# Designing a minibinder for a viral terminase

Target, a terminase (possibly a single domain) from a viral metagenome: MQKIEERFLTLLRSNRLHAFYAAHRILDDIGTSVLYIAARELVSRARYLYITDTLEKAECANQMASQIVAVLDSRNQDVSELNADITKNLQMF

Starting binder, 82 residues: MDELLDEFFDLFGSGDFSSVDDVIDILLAILLELAKENGKNLEEQIDKIEEFLEKNKDLFKSPGNYEKIKEIVEDFVKELLK

Computed backbone of the complex, before any changes:
């Protein structure tokens, strides 16, 4: 895994809004397999944050997952399961 | 571009941040954007950027350090974009 990819995941795992902004700036530099893993983690974490923390943080994580999915979709990846889970989260919120 | 940095300096000087981590994240996003806009290899630059932010972390804790922060950030950007 490249250094930029390790930093990307670290930014996302911080759960800080402005760390998501920094991660967003480098989406094009992140490999497809790492993006998929990151989106999957964020979808699961959004549900966890909704239950255990705040709606605001849950929505931020879910929205970041959606932005990653848009990049995956532009790379012709199958995003149907991720989109379904993102939608399920929005219905829960 | 000067516009991104000027916006950061204005926001920092206002003191309208909840934590030093927020300030550092915002500046990181700007430095990454500037490096990308100027054709820099982010894999090569990310360690240098993060070292700069960590080395100066205590300065970002107070808006009273505005003049020093402006100096060190502008100098770092010049070196980054060489």

The site is mostly helical. One stretch of the target presents K3, I4, R7 and L11, and another presents H18, A19, A22, R25, I26, D28 and D29, with Q2 and R16 in loops. The binder meets it with helices 2 and 3.

All structures and binding effects here are computed, and none is measured. Each variant is made from the best design so far and compared with it. Mutations are always in the binder.

## Helix 2 and the start of helix 3

In D25→E + E33→M, both original residues form salt bridges, D25 with target R16 and E33 with target R25. D25 also lies against target H18 and A19 and hydrogen-bonds to the A19 backbone. This variant is predicted to bind far less tightly, and no reliable complex emerges. Glutamate may be too long for the aspartate's niche, and methionine cannot pair with a charge, so either could be responsible.

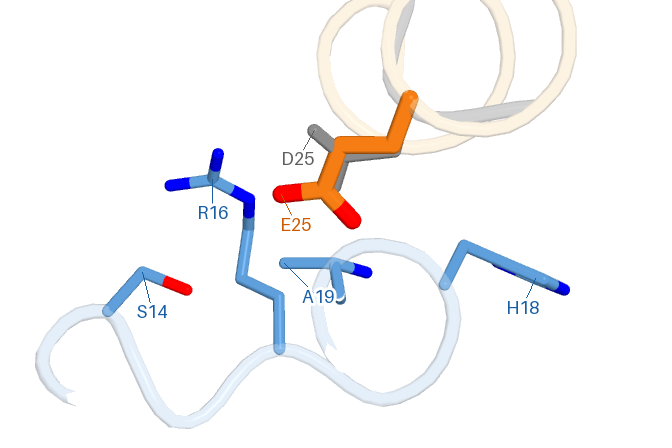
D25→E overlaid on the earlier design's pose near target S14, R16, H18 and A19, with the old side chain gray, the new one orange and target residues blue. These views use one predicted model apiece and draw its polar contacts as dashes; a bond that most other predictions lack is treated as absent in the text.

K36→N + L42→G replaces a lysine that pairs with target D29 and hydrogen-bonds to the backbone of target R25, and a leucine that grazes target I4, I26 and D29. The binder is expected to lose much of its affinity, and its placement becomes uncertain. Asparagine lacks lysine's reach and charge, while glycine removes hydrophobic bulk.

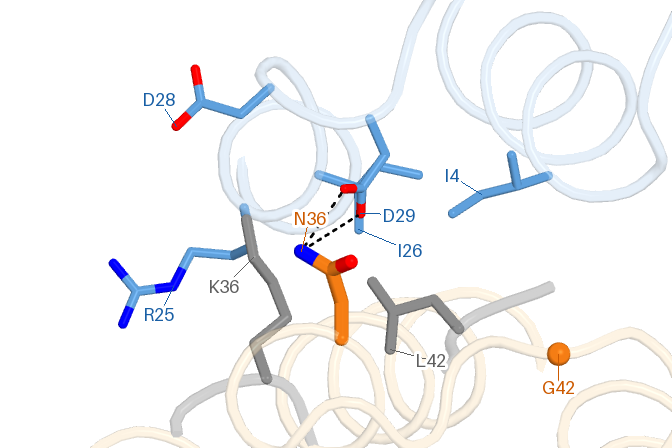
K36→N + L42→G with target I4, R25, I26, D28 and D29.

D21→A + E50→M removes two acids: D21 rests on target R16, and E50 forms a salt bridge with target R7. Together, the mutations appear to disfavor binding in the prediction. Binder A21 still touches R16 and adds a backbone hydrogen bond, while M50 lies against R7 without the salt bridge. Losing negative charge beside these arginines is a plausible cause.

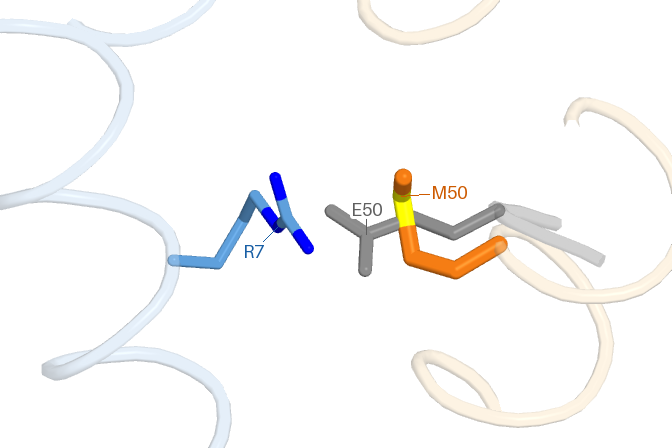
E50→M with target R7.

L28→T + A29→N alters the middle of helix 2, where L28 contacts target L11 and A22, and A29 sits against target A22. This binder is expected to bind far less avidly and finds no convincing position. Threonine probably covers the nonpolar patch poorly, and asparagine may crowd a close approach between helices.

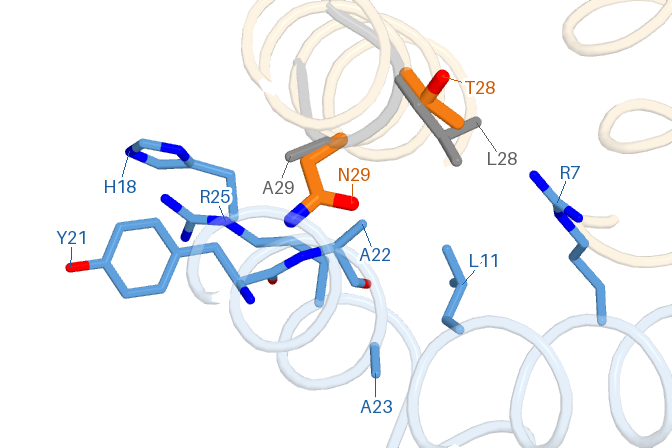
L28→T + A29→N overlaid on the earlier design's pose, with target R7, L11, H18, Y21, A22, A23 and R25.

L42→N changes only the leucine that brushes target I4, I26 and D29. Its predicted binding falls far short of the best design so far, with no dependable pose. Light as its contacts are, L42 probably shelters the target's isoleucines or steadies the binder's fold. Its loss could also explain the earlier result with glycine.

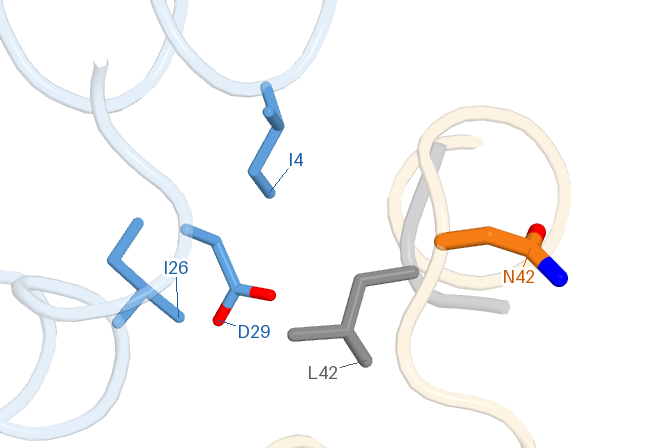
L42→N overlaid on the earlier design's pose, with target I4, I26 and D29.

## The periphery and target H18

D6→E + I30→T involves residues in helices 1 and 2 that make no stable contact with the target. The variant is predicted to bind more tightly, and both mutations are carried forward. Neither new residue makes steady contact either, so the interface offers no explanation.

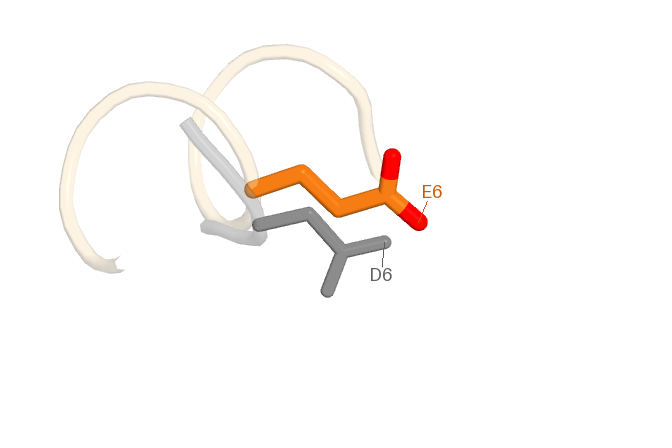
D6→E, with no target residue close enough to draw.

In I26→S + E37→K, binder I26 lies against target H18, while E37 has no lasting target contact. The computed result is a gain in affinity, and both mutations are kept. S26 only skims H18, K37 stays off the interface, and the binder's loop residue F17 now settles against H18. The smaller serine may let the two rings meet, although the charge reversal could also contribute.

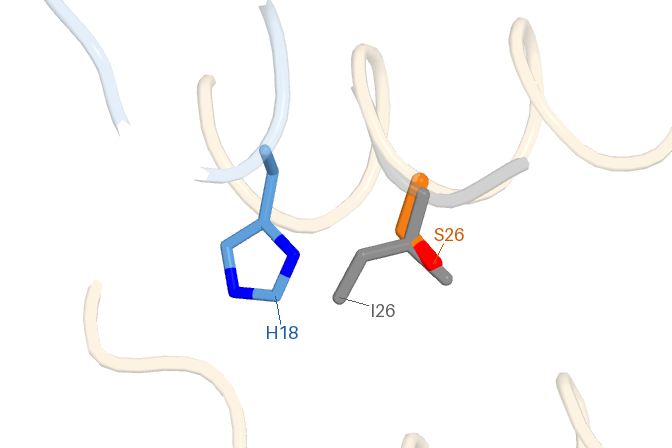
I26→S with target H18.

## Helix 3 and the target's N-terminus

D22→Q + I46→S replaces an aspartate touching target H18 and an isoleucine lying across target I4 and R7. In the prediction, the pair strongly disfavors binding and leaves the docking unresolved. Serine would give up hydrophobic cover over I4, but the aspartate's loss may matter too.

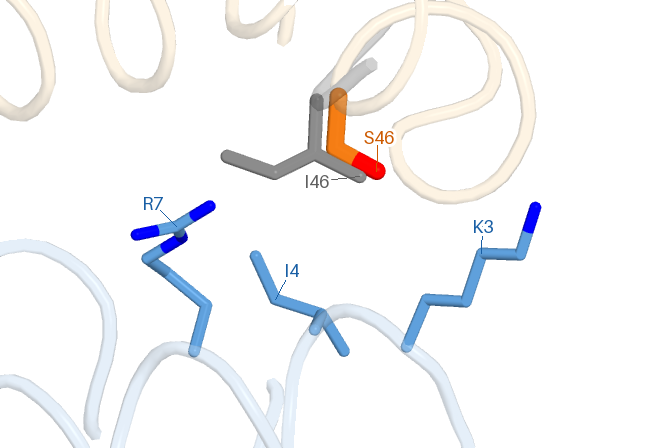
I46→S with target K3, I4 and R7.

E43→Q neutralizes a glutamate that contacts target Q2 and K3 and hydrogen-bonds to the backbone of K3 and I4. The binder is expected to bind less avidly. Q43 still touches K3 and bonds to I4, but loses the Q2 contact and the K3 backbone bond. A carboxylate probably suits this spot because backbone NH groups at the start of a helix lack partners, and it can cap them better than an amide can.

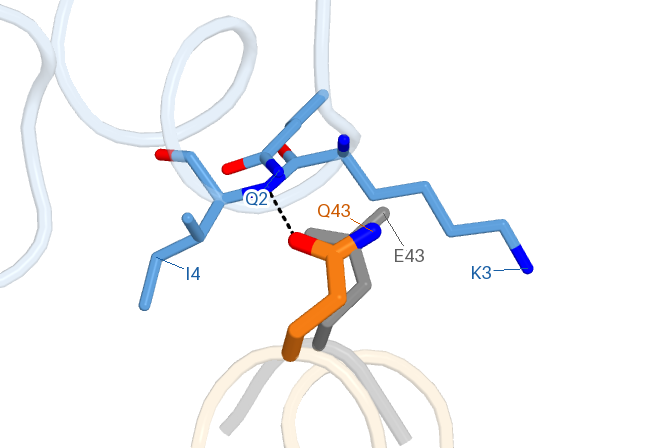
E43→Q with target Q2, K3 and I4.

D22→E + E43→L lengthens the acid beside target H18 and replaces that same backbone-bonding glutamate. Its modelled binding underperforms the best design so far. E22 reaches target R16 and hydrogen-bonds to H18 and the backbone of target L17 and H18, while L43 merely rests on target I4. Elsewhere, binder K36 switches from target D29 to D28, and binder D25 loses its bond to target A19. The new bonds seem not to make up for the lost cap and the shifted contacts.

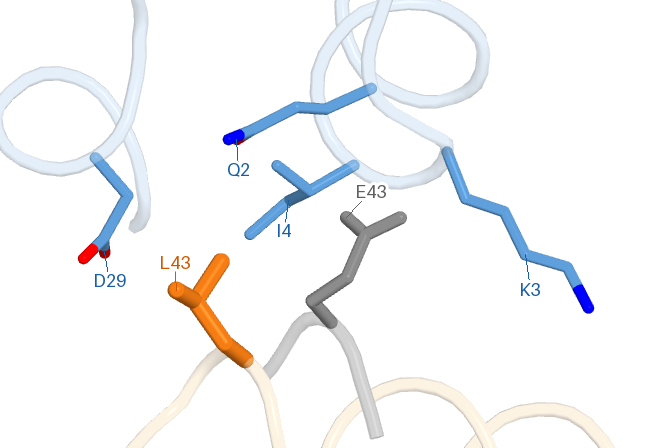
E43→L with target Q2, K3, I4 and D29.

## Helix 2 and its neighbors along the target's helices

A29→G removes the methyl group that sits against target A22. The variant is predicted to bind more tightly and becomes the best design so far. G29 lightly touches target A22 and R25, and binder L28 loses its A22 contact. Binder K36 and L42 now press against target D29, and I46 against target K3. Glycine usually costs helix stability, but here it may let the binder seat more closely, consistent with the poor result for the variant containing asparagine.

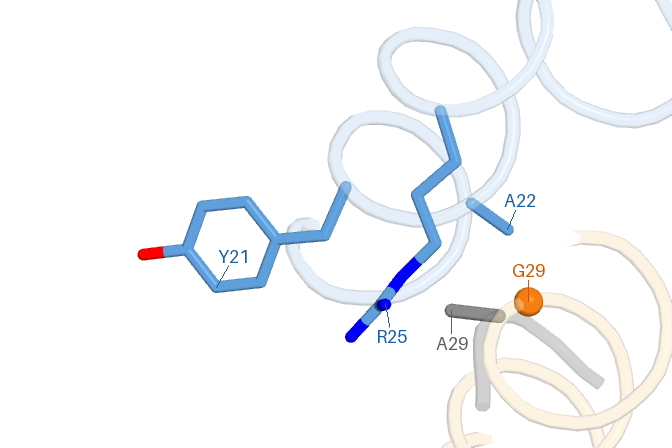
A29→G with target Y21, A22 and R25.

L4→I + D25→S changes a leucine that grazes target R25 and the aspartate that engages target R16, H18 and A19. A loss in affinity is predicted. Binder I4 remains marginal. S25 keeps its H18 and A19 contacts and hydrogen-bonds to R16, but loses the salt bridge and the A19 backbone bond. Binder D22 picks up a salt bridge to R16, apparently without making up the difference. With the earlier glutamate variant, this suggests that both charge and length matter at position 25, though neither mutation is tested alone.

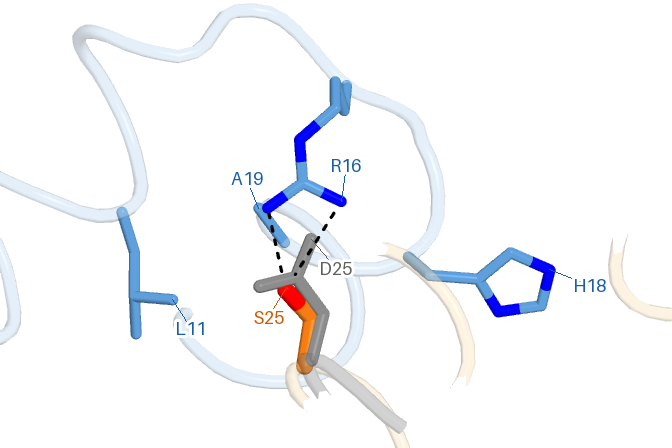
D25→S with target L11, R16, H18 and A19.

D22→L puts a hydrophobic residue in place of the aspartate touching target H18. Taken on its own, it appears to disfavor binding in the model. L22 still touches H18 and binder S26 gains a hydrogen bond to it, but binder F17 loses its contact with the ring. Since the glutamine and glutamate variants also rank lower, a short acid may fit best here.

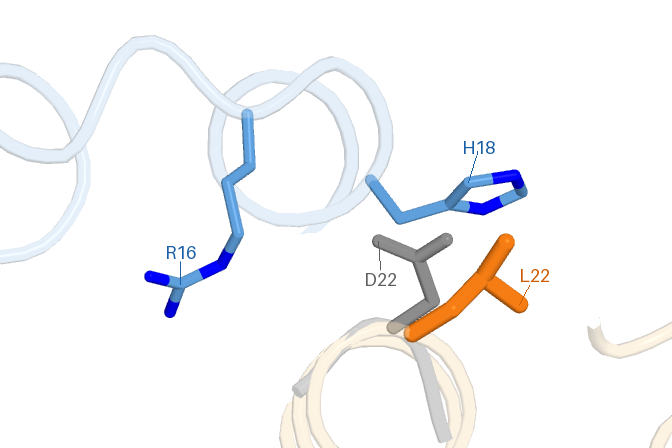
D22→L with target R16 and H18.

L28→F + E50→P replaces the leucine on target L11 and the glutamate paired with target R7. This binder is expected to bind far less avidly. F28 touches both L11 and R7, and P50 touches R7 without a salt bridge. Binder K36 and L42 no longer press on target D29, nor I46 on target I4. The bulky ring may wedge the surfaces apart, and proline may distort helix 3.

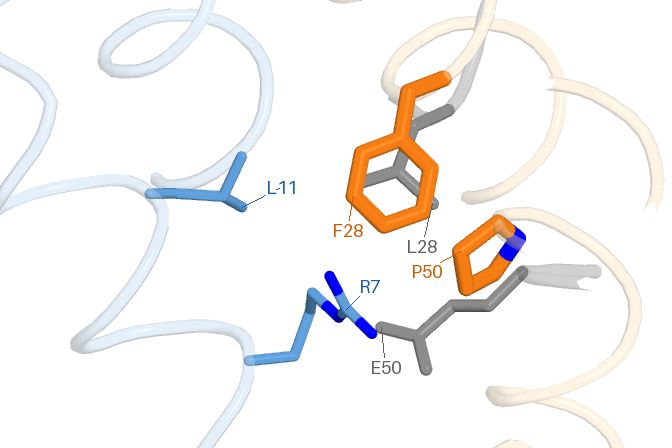
L28→F + E50→P with target R7 and L11.

F17→N + T30→Q exchanges the loop phenylalanine lying on target H18 and a threonine that by now brushes target R25. The variant's predicted binding is weaker than that of the best design so far. N17 has no steady contact, Q30 remains peripheral, and binder E7 gains a salt bridge with target R25. Loss of the aromatic contact is the likelier cause, though it is not isolated.

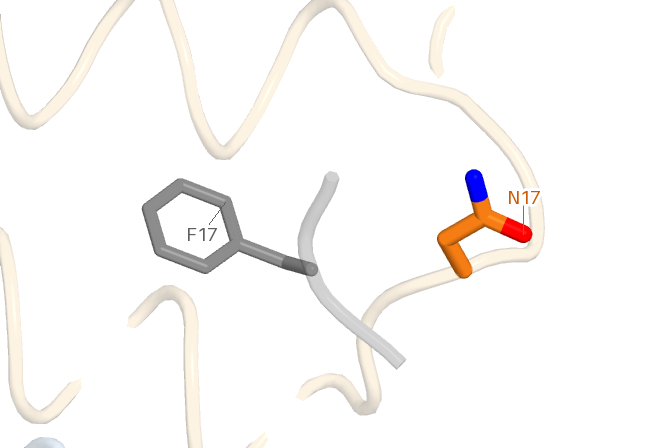
F17→N with the old binder overlaid on the new pose and no target residue close enough to draw.

D21→N + L28→R removes the charge beside target R16 and replaces the leucine on target L11. The variant is predicted to bind far less tightly and yields no trustworthy pose. Arginine would bring a large, positive side chain onto a nonpolar patch near target R7, and neutralizing D21 may add to the penalty.

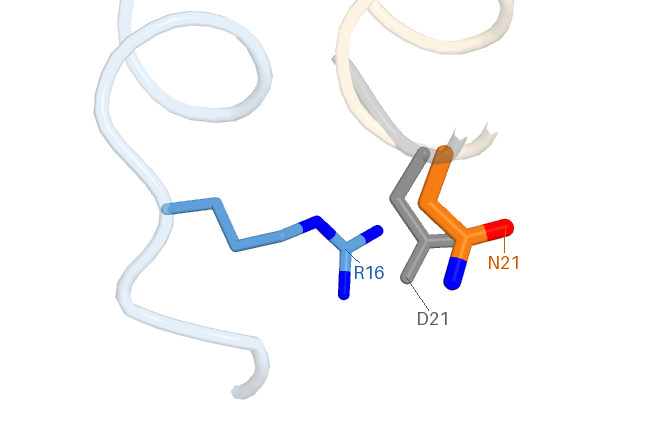
D21→N overlaid on the earlier design's pose, with target R16.

## What the target favors

The best design overall carries D6→E + I26→S + A29→G + I30→T + E37→K. It has a confidently modelled interface and is predicted to bind far better than the starting binder.

Final sequence: MDELLEEFFDLFGSGDFSSVDDVIDSLLGTLLELAKKNGKNLEEQIDKIEEFLEKNKDLFKSPGNYEKIKEIVEDFVKELLK

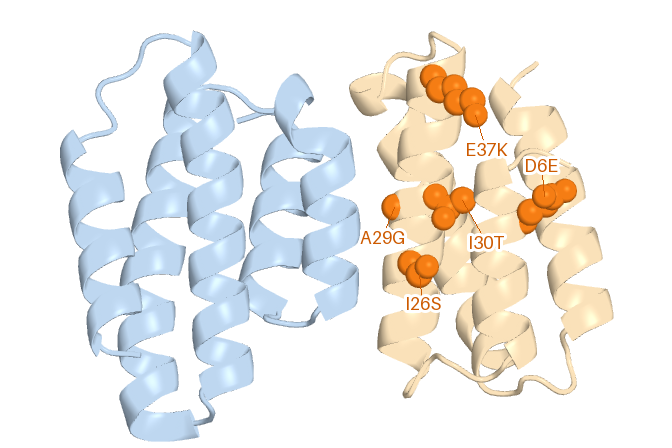
The final complex, with the target pale blue, the binder pale orange and side chains that differ from the start as orange spheres.

The predictions favor a hydrophobic center bordered by matched charges. Binder L28, L32, L42 and I46 cover target L11, I26 and I4. Binder acids D25, E33, D47 and E50 pair with target R16, R25, K3 and R7, respectively, while binder K36 pairs with target D29. Glutamate is preferred at position 43, where it bonds to the target's backbone. Around target R16 and H18, the favored binder has short acids at 21, 22 and 25, an aromatic ring at 17 and a small residue at 26. Glycine does best opposite target A22, at position 29.

The results argue against polar residues at 28, 42 and 46, extra bulk at 28 or 29, proline at 50, and neutralizing the interface acids. Only the preferences for D22, G29, L42 and E43 rest on single mutations; the others are inferred from paired changes or modelled contacts.